# Editing a minibinder against a *Symbiobacterium thermophilum* protein

The target is the dinitrogenase iron-molybdenum cofactor biosynthesis domain-containing protein from *Symbiobacterium thermophilum*.

Target sequence: MFALKGVQPVRIAVTALQPGPDSSVARALDRAPYLVVYDTATGTWQALDNRPVRKVSGCPADAAAELLERHRVDVLLTGTYGPAAYRALQDRFIRVRDGAAGTVRHAVSRFLQPAKATRHHHFQ

Starting binder: SSAEAYVALLRSLNLTPDDFKFITYKEVKYLFKDQGDKKAAKEIIENLTEKQARRVLELFREMGEEEIARFVEEVIAEN

Every structure and effect described here is computed, and none has experimental confirmation.

## Helix 2, from its middle to its far end

Following I23→F, the complex shows impaired predicted binding. I23, in the binder's helix 2, rests against the target's D74 and R95, and with phenylalanine the binder has no reliable placement. A rigid ring may fit poorly where a compact aliphatic side chain lies against these residues. The starting binder remains the best design so far.

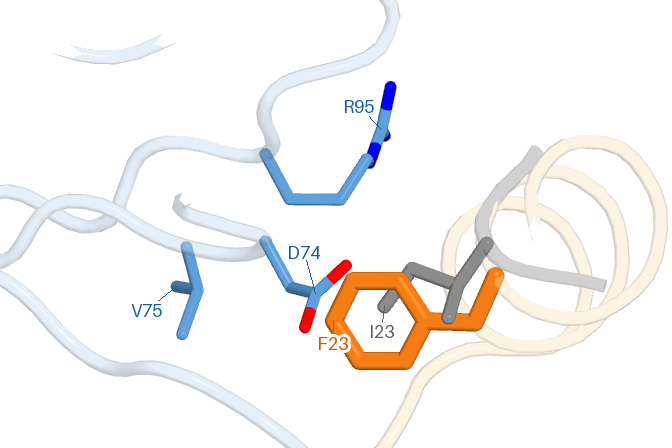
I23→F beside the target's D74, V75 and R95, with the old side chain gray, the new one orange and the target's residues blue. Here and below, any dashes link polar atoms that lie close in one sampled model; the text counts only contacts that most of the models share.

Introduced into this binder, Q35→E is a neutral change for predicted binding. Q35, at the far end of helix 2, only grazes the target's K5 and G6. Glutamate could in principle pair with that lysine, but it makes no lasting contact. Elsewhere, the binder's L13 gains contact with the target's F111, to no net benefit. The edit is not kept.

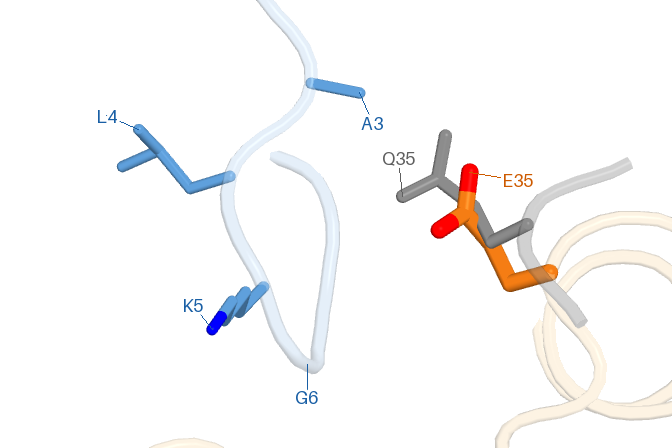
Q35→E near the target's A3, L4, K5 and G6.

## The loop and the patch around F93 and R95

The next design combines N14→Y, D18→T, F22→M and Y30→R, and is predicted to fall far behind the best design so far. N14, in the loop after helix 1, makes a backbone hydrogen bond to the target's R97. In helix 2, D18 brushes the target's R95, F22 lies against F93 and R95, and Y30 meets Q8 and R72. The edits remove a negative charge near one arginine, add a positive charge near another and give up two interface rings. The resulting complex is uncertain, and no single edit can be blamed.

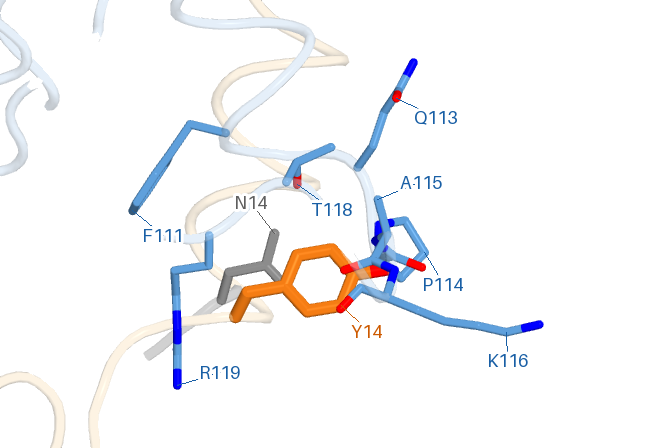
N14→Y laid onto the earlier design's pose, with target residues including F111, P114, K116 and R119.

Following Y25→H, modelled binding weakens. The binder's Y25, in helix 2, leans on the target's F93, whereas the histidine design finds no dependable pose. Histidine is smaller and more polar, so it is probably a poorer partner for a hydrophobic phenyl ring. Tyrosine stays.

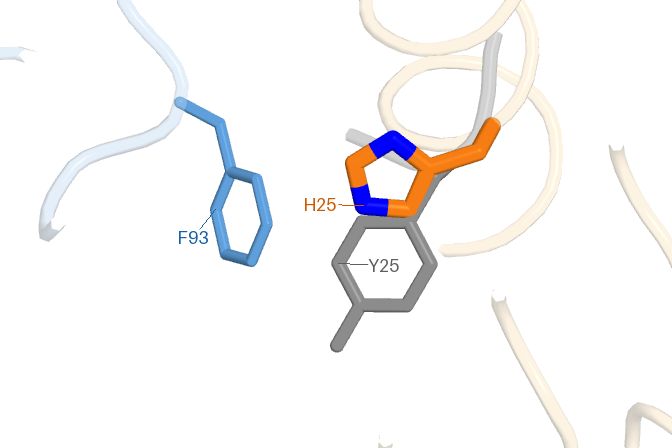
Y25→H next to the target's F93.

Introduced into this binder, I23→H is a large setback for predicted binding. Isoleucine's contacts with the target's D74 and R95 give way to an uncertain arrangement. Histidine might seem a good neighbour for an aspartate, but this position appears to need nonpolar packing in a shape that a flat ring cannot supply. The edit is dropped.

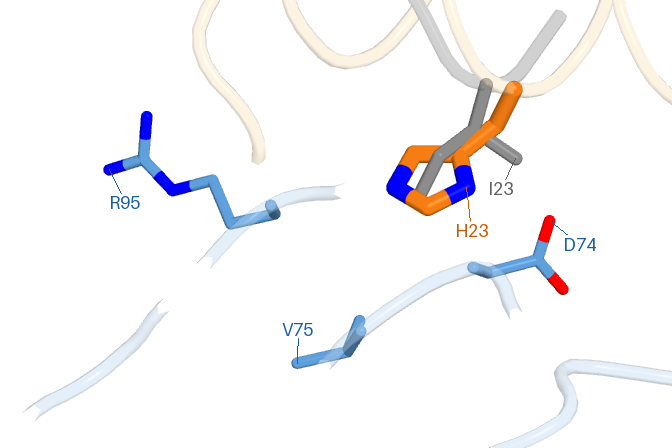
I23→H among the target's D74, V75 and R95.

With N14→L, the design is expected to bind far less well than the best design so far. The binder no longer settles convincingly on the target, but the old contact does not explain why: N14's hydrogen bond to the target's R97 is a backbone one. Asparagine readily adopts turn geometries, so leucine may favor a different shape for the loop. N14 is retained.

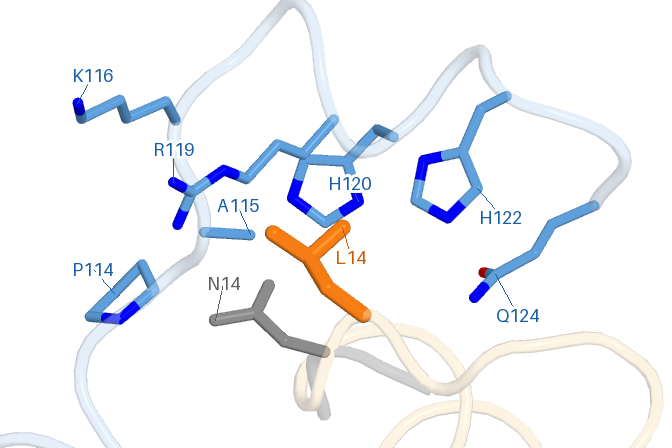
N14→L with target residues including P114, A115, K116 and R119.

Following I23→K, the complex shows poorer predicted binding. Lysine could pair with the target's D74, but the binder's K26 already does so, and the target's positively charged R95 is also close. No trustworthy pose emerges, which suggests that charge is a poor substitute for isoleucine's nonpolar contact with D74 and R95. This edit is also left behind.

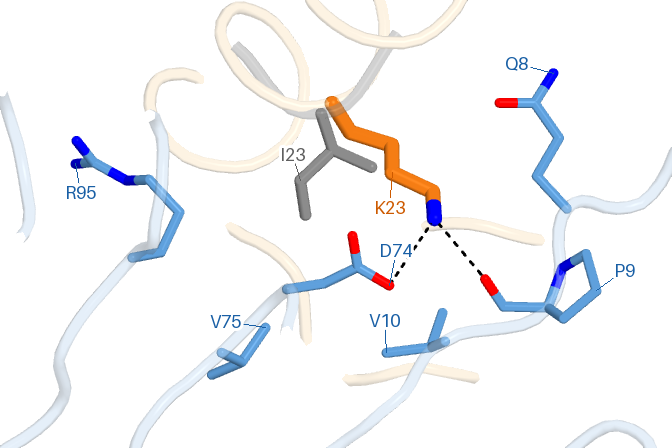
I23→K with the target's Q8, P9, V10, D74, V75 and R95.

In this binder, M63→G is a major setback for computed binding. M63 reaches from helix 4 to the target's F93, joining the binder's F22, Y25, K26 and L59 around that ring. With glycine, the docking becomes doubtful. Glycine removes the side chain and tends to destabilize helices, so the cost may lie in the binder's own fold as well as at the interface. Methionine stays.

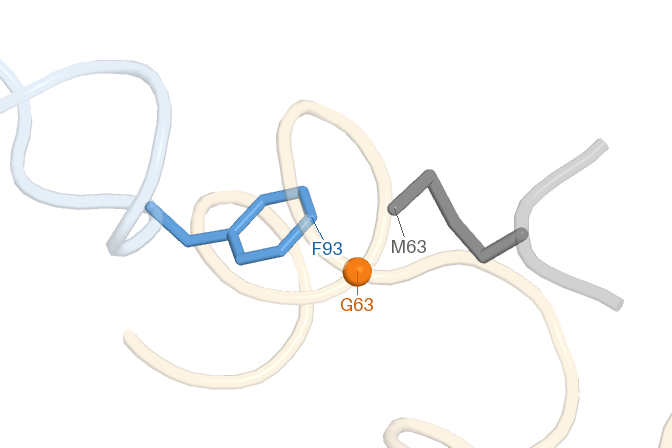
M63→G laid onto the earlier design's pose, near the target's F93.

## Helix 1, the loop and their neighbours

A design carrying L9→R, I23→L, Q35→L and I44→Y is predicted to trail the best design so far. L9, in helix 1, lightly touches the target's V10 and T40. I23 sits against D74 and R95, Q35 skims K5 and G6, and I44, in helix 3, has no consistent target contact. The new design cannot be placed with confidence. Arginine beside a valine or tyrosine crowding the binder's fold could be responsible, but the four effects cannot be separated. None is carried forward from this design.

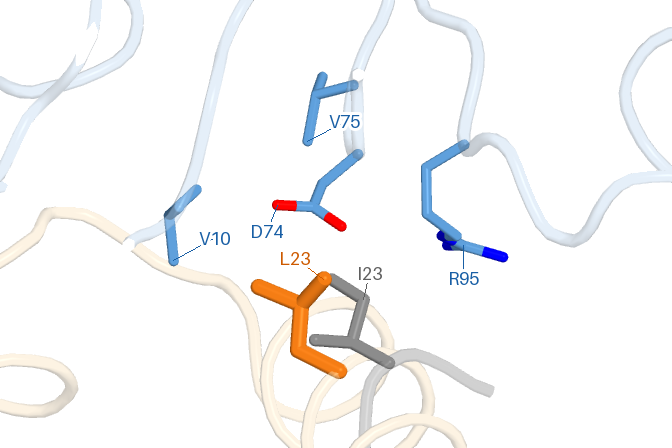
I23→L beside the target's V10, D74, V75 and R95.

Following L15→Y, D18→E, F22→L and Q35→A, predicted binding drops sharply. Of the original residues, only F22 makes substantial contact, with the target's F93 and R95. The loop residue L15 just reaches R97 and F111, while D18 is at the fringe of R95 and Q35 at the fringe of K5 and G6. The edited binder has no well-defined position, leaving the cause open, and the set is discarded.

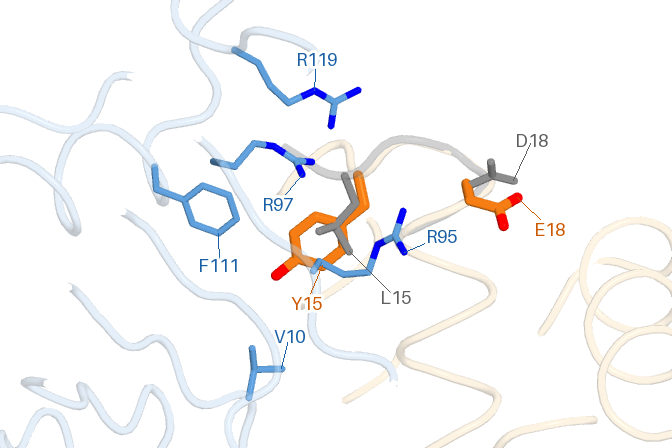
L15→Y and D18→E laid onto the earlier design's pose, with the target's V10, R95, R97, F111 and R119.

Introduced on its own, I23→T is a severe setback for modelled binding. Threonine keeps isoleucine's branch close to the backbone, but it is shorter and carries a hydroxyl. The fit against the target's D74 and R95 is replaced by an unreliable pose. Branching alone therefore seems insufficient, and the site probably needs more hydrocarbon. Isoleucine remains.

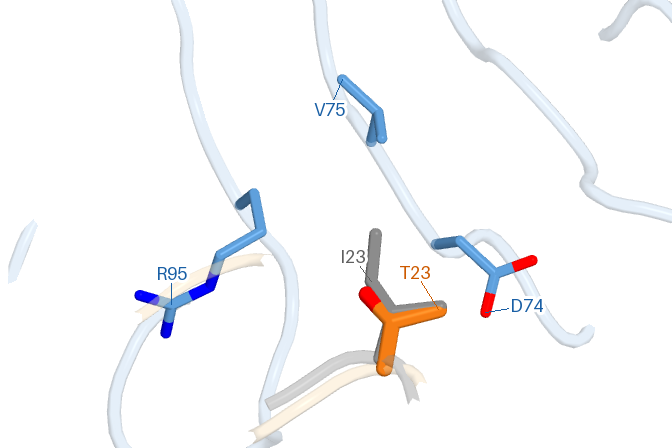
I23→T next to the target's D74, V75 and R95.

With L15→P, the prediction falls far below that of the best design so far. The binder's L15 has only glancing contact with the target's R97 and F111, yet the proline design lacks a credible docking. Proline restricts the backbone and removes its amide hydrogen, so it may distort the loop or withdraw support that leucine gives the fold. The starting binder is still the best design so far.

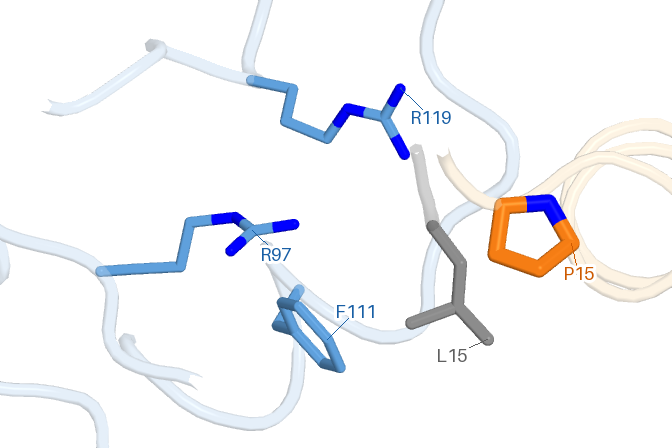
L15→P laid onto the earlier design's pose, near the target's R97, F111 and R119.

Following S2→P, N14→P, I23→L and Y25→F, the complex shows greatly improved predicted binding. In helix 1, P2 rests on the target's V7, which serine only grazed. P14 keeps the backbone hydrogen bond to R97 and adds contact with F111. L23 still meets D74 and R95, and F25 still meets F93.

Other binder residues adjust. Y6 gains the target's V10, L13 trades V10 for F111, Y30 hydrogen-bonds to the backbone of L4, and M63 loses contact with F93. Proline may hold the loop in a useful shape at position 14, while leucine and phenylalanine preserve nonpolar packing. No edit can take individual credit, and I23→L also appears in an earlier design that fares worse. All four are carried forward in the new best design so far.

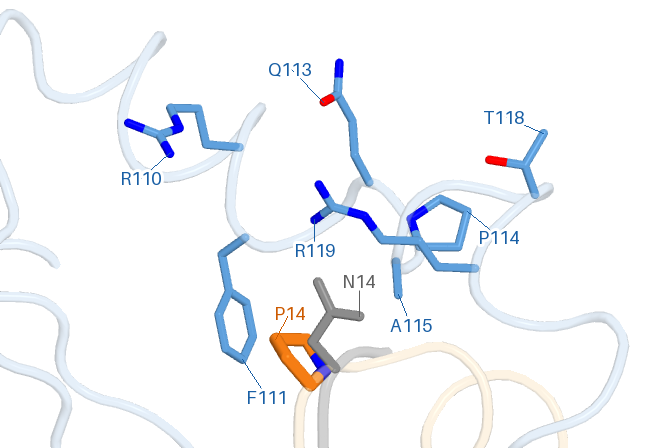
N14→P with target residues including R110, F111, Q113 and P114.

## Helix 2 along R95, F93 and Q8

Introduced together, F22→V and D34→E are an improvement for predicted binding. The binder's V22 touches the target's F93 and R95 just as phenylalanine does, so a ring is not required here. Position 34, late in helix 2, has no persistent target contact before or after. The binder's D18 now forms a salt bridge with R95, while Y6 loses V10. The smaller valine may let D18 and R95 approach each other, and glutamate suits a helix better than aspartate, but neither effect is isolated. Both edits are kept.

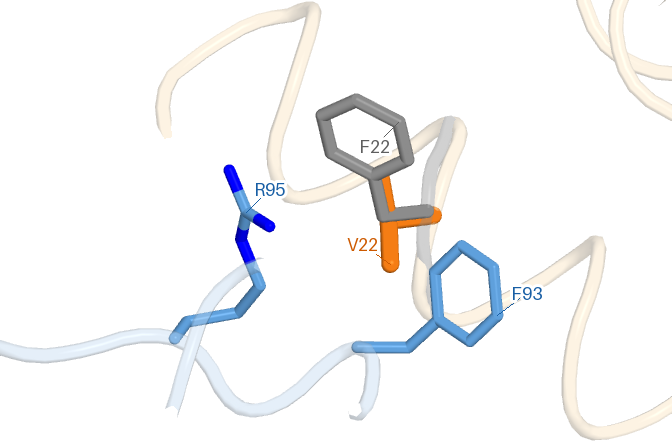
F22→V against the target's F93 and R95.

With E27→Q, the design is predicted to improve on the best design so far. In the binder's helix 2, glutamine keeps glutamate's contacts with the target's V7 and Q8, including the hydrogen bond to Q8's backbone. The gain in contacts comes farther along, where the binder's Q35 now lies against K5 and hydrogen-bonds to the backbone of G6. A neutral amide may be easier to shield from water than a carboxylate, helping this stretch settle against the target's loop. The edit is carried forward.

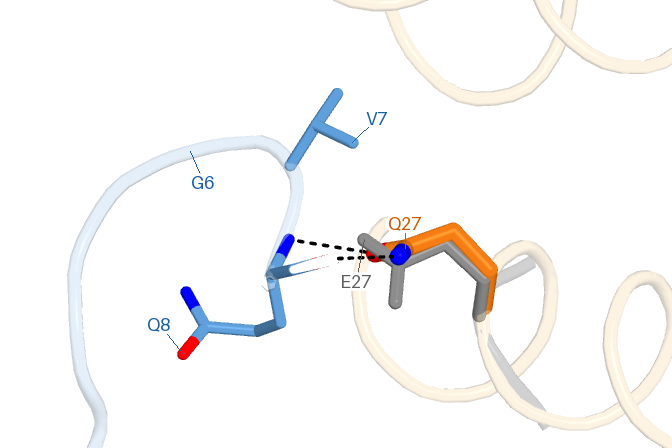
E27→Q beside the target's G6, V7 and Q8.

Following V22→I, predicted binding is essentially unchanged. Isoleucine meets the same target residues, F93 and R95, and the binder's Y6 regains contact with V10. Either of these branched side chains seems adequate, with no clear return on the extra carbon. Valine stays.

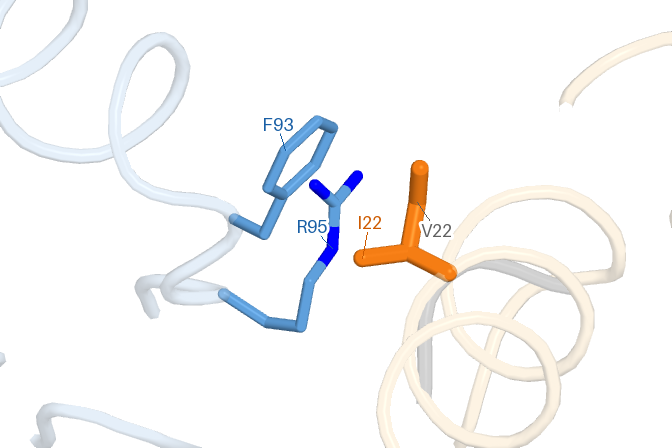
V22→I against the target's F93 and R95.

## The assembled interface

The best design overall carries S2→P, N14→P, F22→V, I23→L, Y25→F, E27→Q and D34→E. It is predicted to bind far better than the starting binder, with a confidently modelled interface in which the binder's M63 again touches the target's F93.

Final binder: SPAEAYVALLRSLPLTPDDFKVLTFKQVKYLFKEQGDKKAAKEIIENLTEKQARRVLELFREMGEEEIARFVEEVIAEN

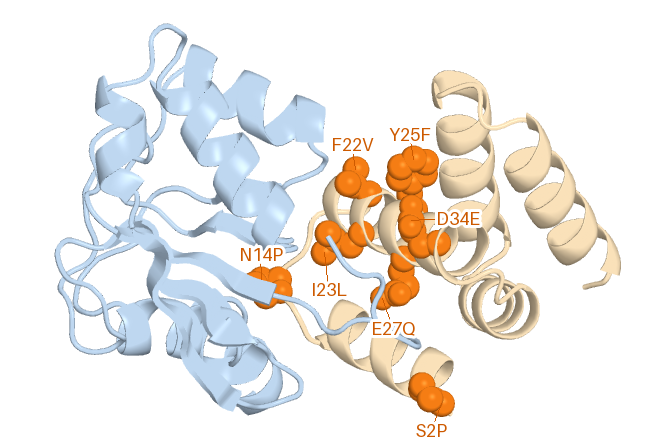
The whole final complex, with the target pale blue, the binder pale orange and the side chains that differ from the start as orange spheres.

## What this target wants from a binder

The predictions favor nonpolar cover for the target's F93 and the neighbouring R95. In the binder, that means valine or isoleucine at 22, leucine or isoleucine at 23, phenylalanine or tyrosine at 25, and methionine at 63. Charged partners complete this patch: D18 and D19 pair with the target's R95, while K26 pairs with D74 and hydrogen-bonds to the backbones of V73 and F93.

Along the target's loop from L4 to Q8, the models favor glutamine over glutamate at binder position 27, with Y30 and Q35 also bonding to the target's backbone. The binder's P2, Y6 and L31 cover the target's V7, and L9 meets V10. On the other flank, L13 lies against F111 and L112, while P14 touches F111 and keeps the backbone bond to R97. Both prolines are supported only as part of a group of edits.

The predictions argue against phenylalanine, histidine, lysine or threonine at 23, histidine at 25, leucine at 14, proline at 15 and glycine at 63. Above all, they favor aliphatic packing at binder position 23, even though its neighbours on the target are charged.